Client: The target is an allophanate hydrolase C-terminal domain-containing protein from Frankiaceae. What chemical problem does the site pose?

Consultant: It mixes exposed strand backbone, a nonpolar patch, and arginines near a glutamate, so a binder must satisfy greasy and charged neighbors together. Nothing here is measured; all structures and binding effects are model predictions.

Client: The target sequence is: MTDPPRPARPSPAASPEPAVPLLVVGAHMAGFPAHGRISRHGAVPLGRVRTAPGYRLHDLGGDPARPGLVRDPAVTTSATGELWRLPRPAIAELLLETVPPLGFGWVDLADGRRVLGYLCEAAATAGRPLVPDGDWRRRLP

The starting nanobody, numbered sequentially along its chain, is: EVQLVESGGGLVQAGGSLRLSCVASGIDSSDDDLAWYRQPPGNERDWVATIMDGFPYYADSVKGRFTVSRDNAKNTLYLQMNSLEPEDTATYYCWDMDDDIWGQGTLVTVSS

Predicted complex (target, then binder):
Amino acid sequence: MTDPPRPARPSPAASPEPAVPLLVVGAHMAGFPAHGRISRHGAVPLGRVRTAPGYRLHDLGGDPARPGLVRDPAVTTSATGELWRLPRPAIAELLLETVPPLGFGWVDLADGRRVLGYLCEAAATAGRPLVPDGDWRRRLP
Amino acid sequence: EVQLVESGGGLVQAGGSLRLSCVASGIDSSDDDLAWYRQPPGNERDWVATIMDGFPYYADSVKGRFTVSRDNAKNTLYLQMNSLEPEDTATYYCWDMDDDIWGQGTLVTVSS
């Protein structure tokens, strides 16, 4: 046995291609109807995450129903979502597919990271119920 | 002490099978998001498979050949690797994404 010492423990470093972590909080999450929109680009799951305090998650309705995430510094609530790594060209395609009241924006995570994610125009949440515990999966068994 | 320990690696001929295990100690990983990555000799690390919120996900290169699973009672993540090919040769690592902890790796060598 003459192998050299192993290098430092590997981490899920950035891919060799420019890659972007994307936060999804609703229909794009694994097992939900729009997940195919990200998985078709070879998205790699980076795990479940929570936003920092200061976010509201609303049920915008629709068929299928989808949530809207709003930054609101006046609240202490947070949302649960999933982080997926995508190639940079895929981000452009997803942005162009996105229709109001949703768009992309920077989202603060509880662990101090800032990531791109789907955000919702605040005006579109008027009269829309909050998602329990800020967790879209809470509606499933 | 919190750690992950992979085992089950070894030398196998193409077309063969191996089952890797990753045992967690010092933590309860039963609700954690868990993954397998691999690093071929002289190459960058590649994603292999993930269990996230109870659902398995696979890289295209291993779909249909590899199965990720876990046994929460044993705090263990598994990777069943079938129809192995020489390009599957790599050191395989498990990752607990919630606790951000990696194992030390287990070497799989697939000979033609």
């Amino acid at each position: 046995m003459t192998d050299p010492p192993r290098p430092a423990r590997p981490s899920p470093a950035a891919s060799p291609e420019p890659a972007v972590p994307l936060l999804v909080v609703g229909a794009h999450m694994a097992g939900f109807p729009a997940h195919g929109r990200i998985s078709r680009h070879g998205a790699v799951p980076l795990g479940r995450v929570r936003t920092a305090p200061g976010y509201r998650l609303h049920d915008l309705g629709g068929d299928p129903a989808r949530p809207g995430l709003v930054r609101d510094p006046a609240v202490t609530t947070s949302a649960t979502g999933e982080l997926w790594r995508l190639p940079r060209p895929a981000i452009a395609e997803l942005l162009l597919e996105t229709v109001p009241p949703l768009g992309f924006g920077w989202v603060d995570l509880a662990d101090g990271r800032r990531v791109l994610g789907y955000l919702c125009e605040a005006a579109a949440t008027a009269g829309r119920p909050l998602v329990p515990d800020g967790d879209w999966r809470r509606r499933l068994p | 002490e919190v750690q992950l320990v992979e085992s089950g690696g070894g030398l196998v001929q193409a077309g063969g099978s191996l089952r890797l295990s990753c045992v967690a100690s010092g933590i309860d990983s039963s609700d954690d998001d868990l993954a397998w990555y691999r690093q071929p000799p002289g190459n960058e690390r590649d994603w292999v498979a993930t269990i996230m919120d109870g659902f398995p996900y696979y890289a295209d290169s291993v779909k249909g050949r590899f199965t990720v699973s876990r046994d929460n009672a044993k705090n263990t993540l598994y990777l069943q690797m079938n129809s192995l090919e020489p390009e599957d040769t790599a050191t395989y690592y498990c990752w607990d994404m919630d606790d951000d902890i990696w194992g030390q790796g287990t070497l799989v060598t697939v000979s033609s």

Would it bind better or worse after D31N/Y57F?

Consultant: Better, by prediction, so this becomes the current lead. In CDR1, N31 keeps the backbone hydrogen bond that D31 makes to target R48. In CDR2, F57 retains tyrosine's contacts with target A30 and W84 and adds P45. Dropping the hydroxyl may suit that nonpolar patch, though either mutation could be responsible.

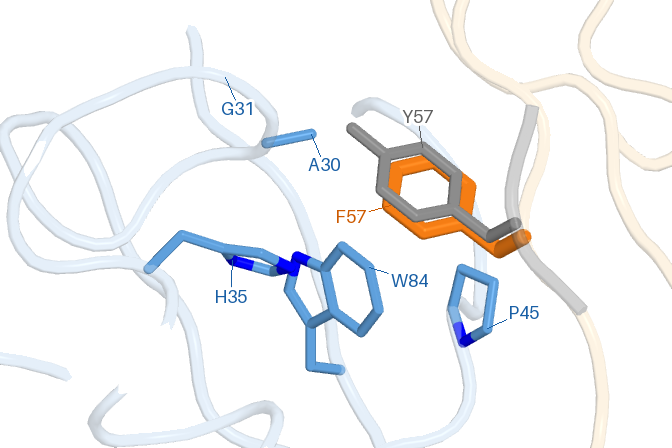
Y57F near target A30, G31, H35, P45 and W84, with the old side chain gray, the new one orange and target residues blue. Throughout, dashed lines are the polar contacts of just the one model drawn; a bond that most other predictions lack is treated as absent in the text.

Client: Is D33E/D98A an improvement over the current lead?

Consultant: No, it's a large predicted step backward. D33 in CDR1 lies against target G47 and R48, hydrogen-bonding to the arginine's backbone and pairing with its charge. The longer glutamate keeps the hydrogen bond but loses the salt bridge and G47, while binder N31, D53 and M97 also lose contacts. Position 98 in CDR3 has no lasting contact either way, so I suspect D33E.

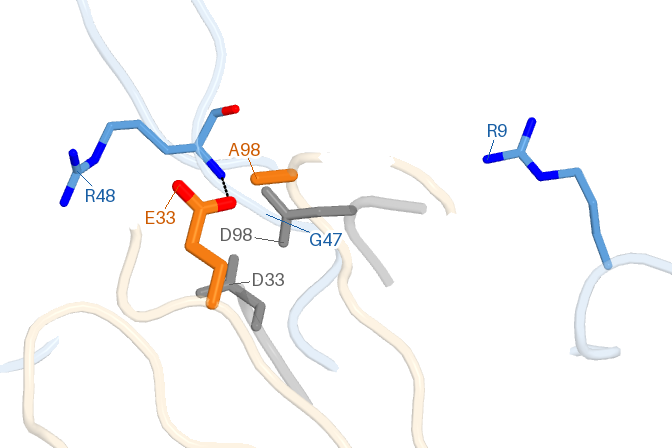
D33E/D98A with target R9, G47 and R48.

Client: Is binding impaired by D32Q/M97Q?

Consultant: Yes, severely, in the prediction. Position 32 only grazes target R48, before and after. M97 in CDR3 rests on target L46; glutamine reaches G47 too, but the binder shifts. A polar amide may be a poor partner for leucine.

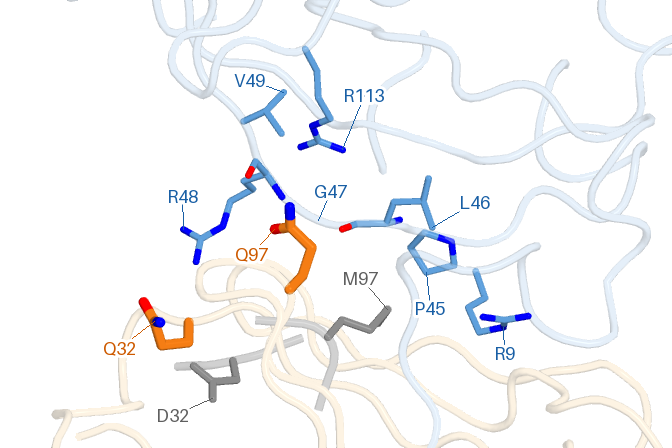
M97Q/D32Q with target R9, P45, L46, G47, R48, V49 and R113.

Client: What would you expect from N31P/M97F?

Consultant: Expect much weaker binding, with no reliable docked structure. Proline constrains a backbone that hydrogen-bonds to target R48, and phenylalanine puts a rigid ring where flexible methionine meets target L46. Either could be at fault.

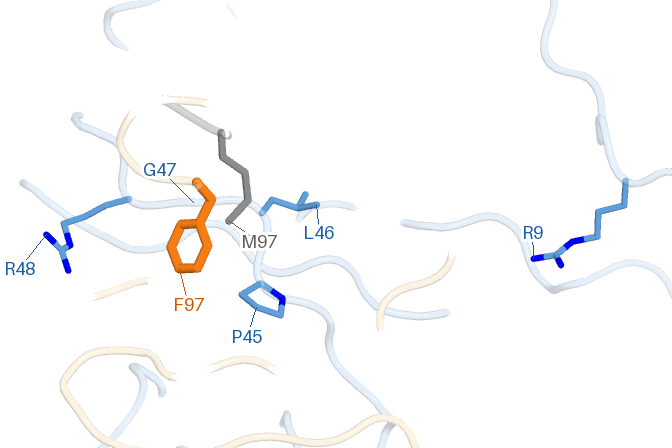
M97F with target R9, P45, L46, G47 and R48.

Client: After D33F/F57Y, does the nanobody bind more or less avidly?

Consultant: Far less avidly, the model suggests, and its placement is uncertain. F33 cannot form aspartate's salt bridge to target R48. Y57 already docks in the starting design, which points toward position 33.

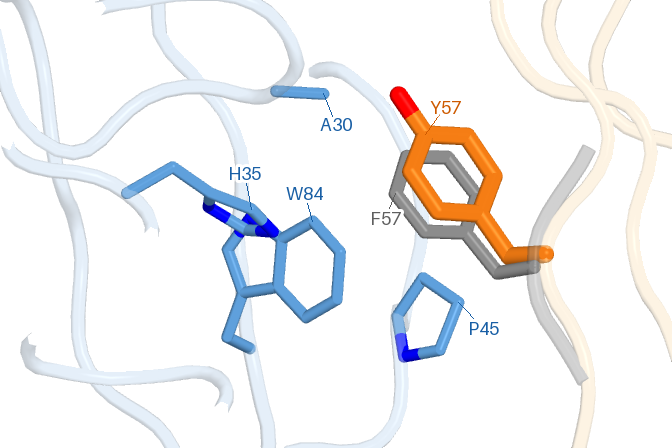
F57Y, laid onto the earlier design's pose, with target A30, H35, P45 and W84.

Client: Would binding be better or worse after G54S/D98T?

Consultant: Better, as modelled, and both mutations join the current lead. Neither position holds a steady contact before or after, so contacts don't explain the gain. The shape of CDR2 or CDR3 may matter.

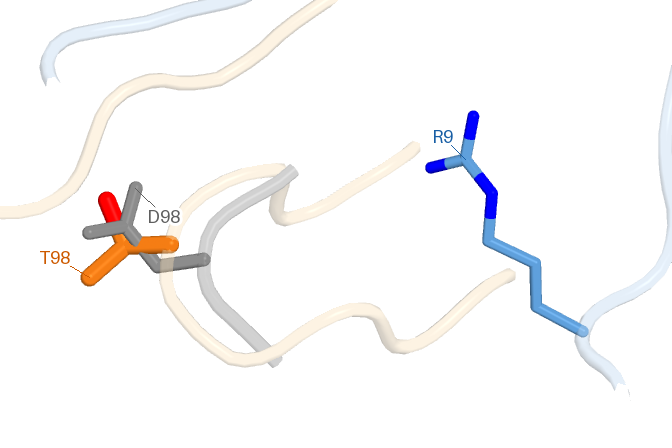
D98T with target R9.

Client: Does D33E/F57M improve on that lead?

Consultant: No, it's predicted to be a major setback, with no dependable binding arrangement. Glutamate again lengthens the acid facing target R48, while methionine removes the flat ring lying against target A30, P45 and W84.

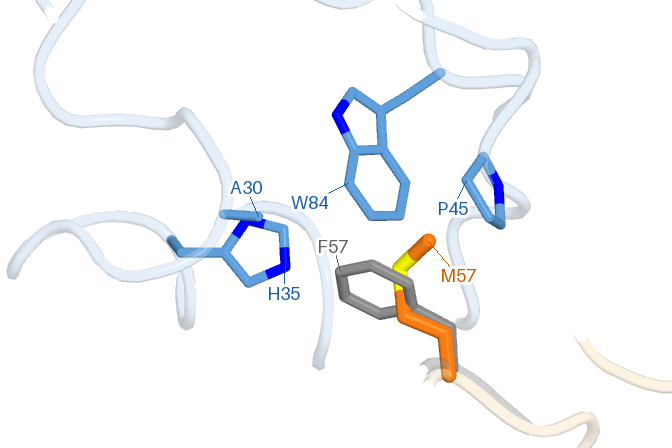
F57M, laid onto the earlier design's pose, with target A30, H35, P45 and W84.

Client: Does D33S/D100N impair binding?

Consultant: Yes, the computed loss is large, and the model cannot place the binder with confidence. Serine is small and polar but lacks the charge that pairs with target R48. D100 in CDR3 merely brushes target R9, making D33S the likelier cause.

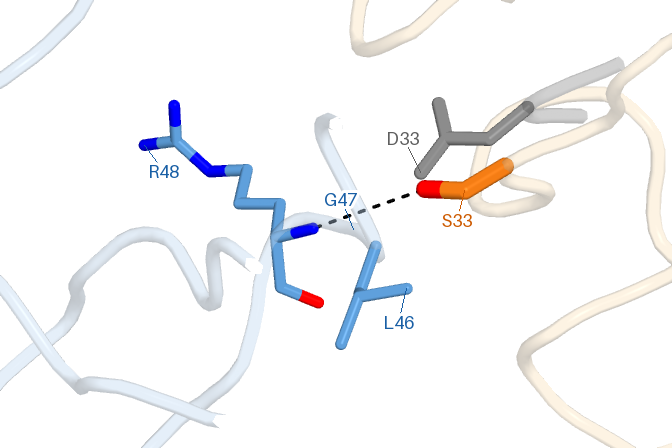
D33S with target L46, G47 and R48.

Client: What should I expect from F57Y/D99Q?

Consultant: Expect weaker binding, probably. Y57 keeps target A30 and W84 but loses P45. Binder F55 also leaves target G31, and binder D53 moves away from target E82. Position 99 in CDR3 has no stable contact in either form. This fits a preference for phenylalanine at 57, without isolating it.

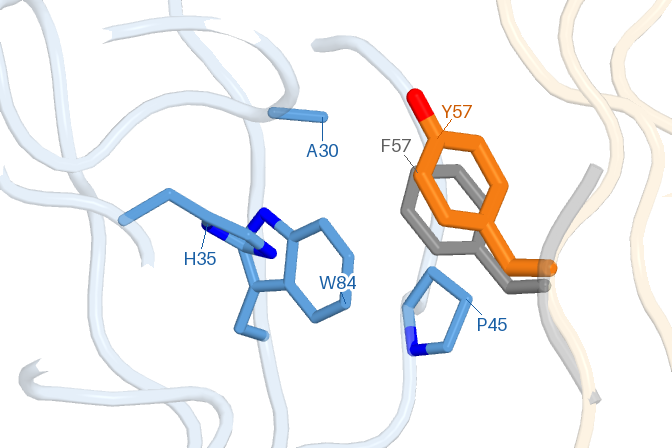
F57Y with target A30, H35, P45 and W84.

Client: With D53L, is binding more or less avid?

Consultant: More avid, the prediction says, making this the current lead. D53 in CDR2 forms salt bridges with target R48 and R137, but also sits near the negative target E82. Leucine gives up the bridges and still lies against both arginines; the binder shifts, and its M52 loses target P45. Relieving the repulsion and avoiding the cost of stripping water from an acid may outweigh the lost charge pairs.

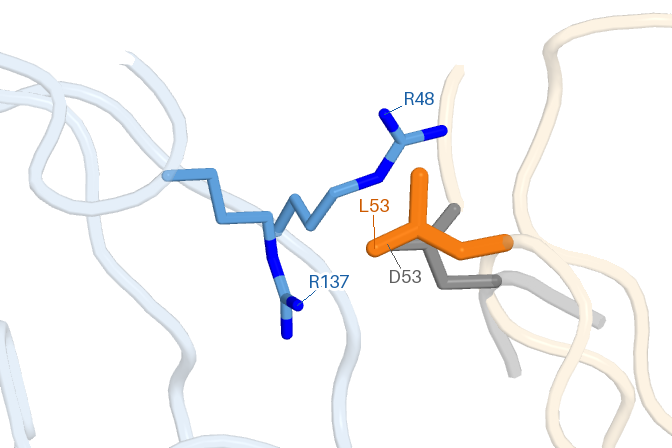
D53L with target R48 and R137.

Client: Better or worse after L53F?

Consultant: Worse, according to the model. The ring still meets target R48 and R137, but the binder moves. Its framework gains contacts, Y37 and W95 with target P10 and E44 with target A13. Meanwhile, binder D33 loses target G47, and binder M52 loses target R48 and W84. The extra bulk seems to trade central packing for peripheral contacts.

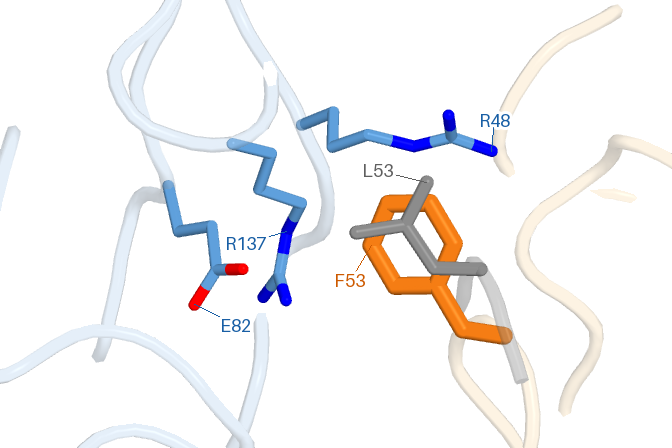
L53F with target R48, E82 and R137.

Client: Is D33E/F55Y an improvement?

Consultant: No, predicted binding falls sharply, and no trustworthy complex emerges. Tyrosine adds a hydroxyl to the CDR2 ring that covers target A30 and G31. However, D33E again alters the partner of target R48, so tyrosine can't be judged separately.

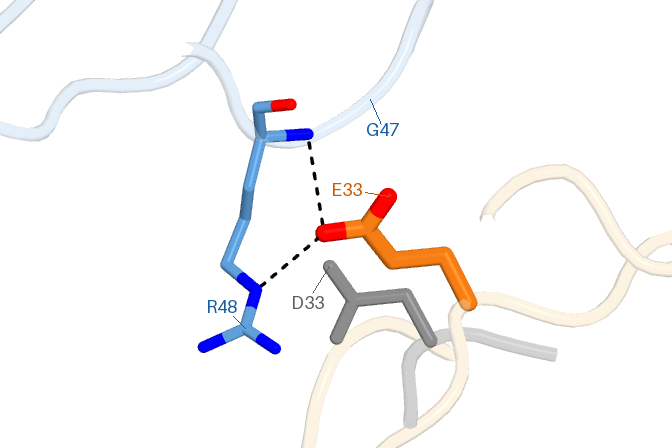
D33E with target G47 and R48.

Client: Is binding impaired by D99N?

Consultant: No, it's predicted to be preserved, and the current lead stays. The binder shifts, but neither acid nor amide steadily touches the target, so this charge appears dispensable.

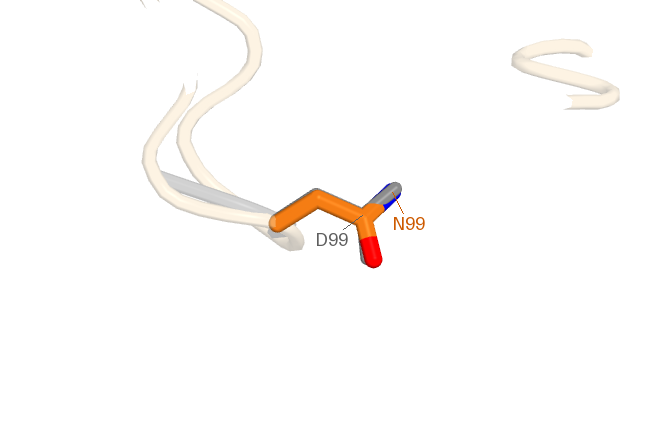
D99N, with no target residue close enough to be drawn.

Client: What would you expect with T50N/L53I?

Consultant: Expect far weaker binding, with the docking unresolved. T50 in CDR2 sits on target P45, and asparagine is more polar and lacks its methyl group. Isoleucine branches closer to the backbone than leucine, which may spoil the fit against target R48 and R137. Their effects can't be separated.

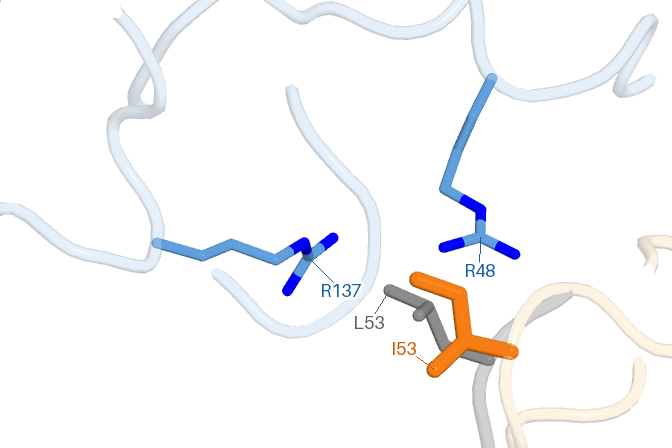
L53I, laid onto the earlier design's pose, with target R48 and R137.

Client: Does T50V/F55P bind more or less avidly?

Consultant: Much less avidly, by prediction, without a credible placement. Valine keeps threonine's shape beside target P45 but drops the hydroxyl. Proline removes the aromatic cover from target A30 and G31 and may distort CDR2, though valine isn't cleared.

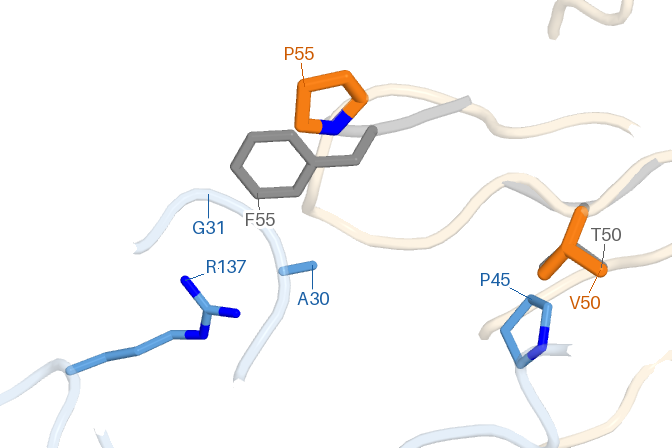
F55P/T50V, laid onto the earlier design's pose, with target A30, G31, P45 and R137.

Client: Would F55L/M97N bind better or worse?

Consultant: Far worse, as computed. L55 keeps target A30 but loses G31. N97 replaces methionine's packing on target L46 and G47 with a hydrogen bond to the L46 backbone, and the binder shifts. That bond apparently doesn't repay the lost nonpolar contact.

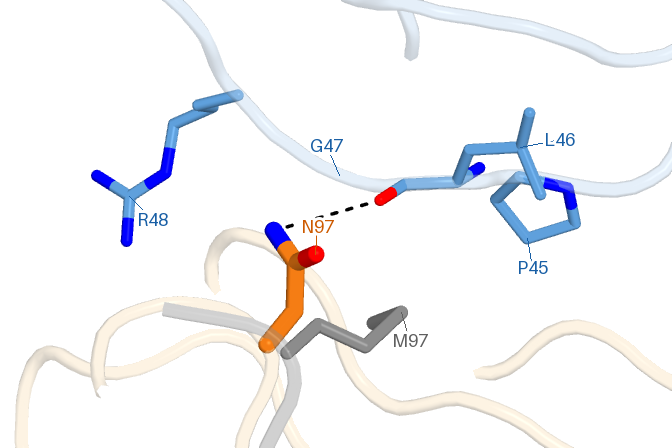
M97N with target P45, L46, G47 and R48.

Client: Which design is best overall?

Consultant: The one carrying D31N/D53L/G54S/Y57F/D98T. It is predicted to bind far better than the start, with a confidently modelled interface.

Its sequence is: EVQLVESGGGLVQAGGSLRLSCVASGIDSSNDDLAWYRQPPGNERDWVATIMLSFPFYADSVKGRFTVSRDNAKNTLYLQMNSLEPEDTATYYCWDMTDDIWGQGTLVTVSS

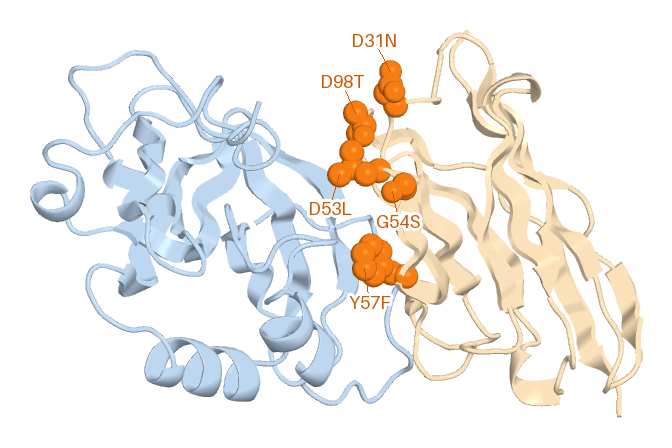
The whole final complex, with the target pale blue, the binder pale orange and side chains that differ from the start as orange spheres.

Client: So what does this target want from a binder?

Consultant: The predictions favor a precisely placed acid amid nonpolar packing. Binder D33 engages both the charge and backbone of target R48, supported by a backbone hydrogen bond from N31. At binder position 53, near target R48, E82 and R137, leucine beats both aspartate and the bulkier phenylalanine.

The favored binder also has phenylalanines at 55 and 57, covering target A30, G31, P45 and W84. Its flexible M52 spans target G47, R48, E82 and W84, its M97 covers target L46 and G47, and its small T50 meets target P45. From the framework, W47 rests on target V44 and P45, and E44 pairs with target R9.

The predictions argue against replacing binder D33, T50, F55 or M97, or putting tyrosine or methionine at 57, though those warnings all come from paired mutations. They also caution against judging by added contacts alone: a new hydrogen bond or peripheral contact can accompany weaker predicted binding when the central packing is disturbed.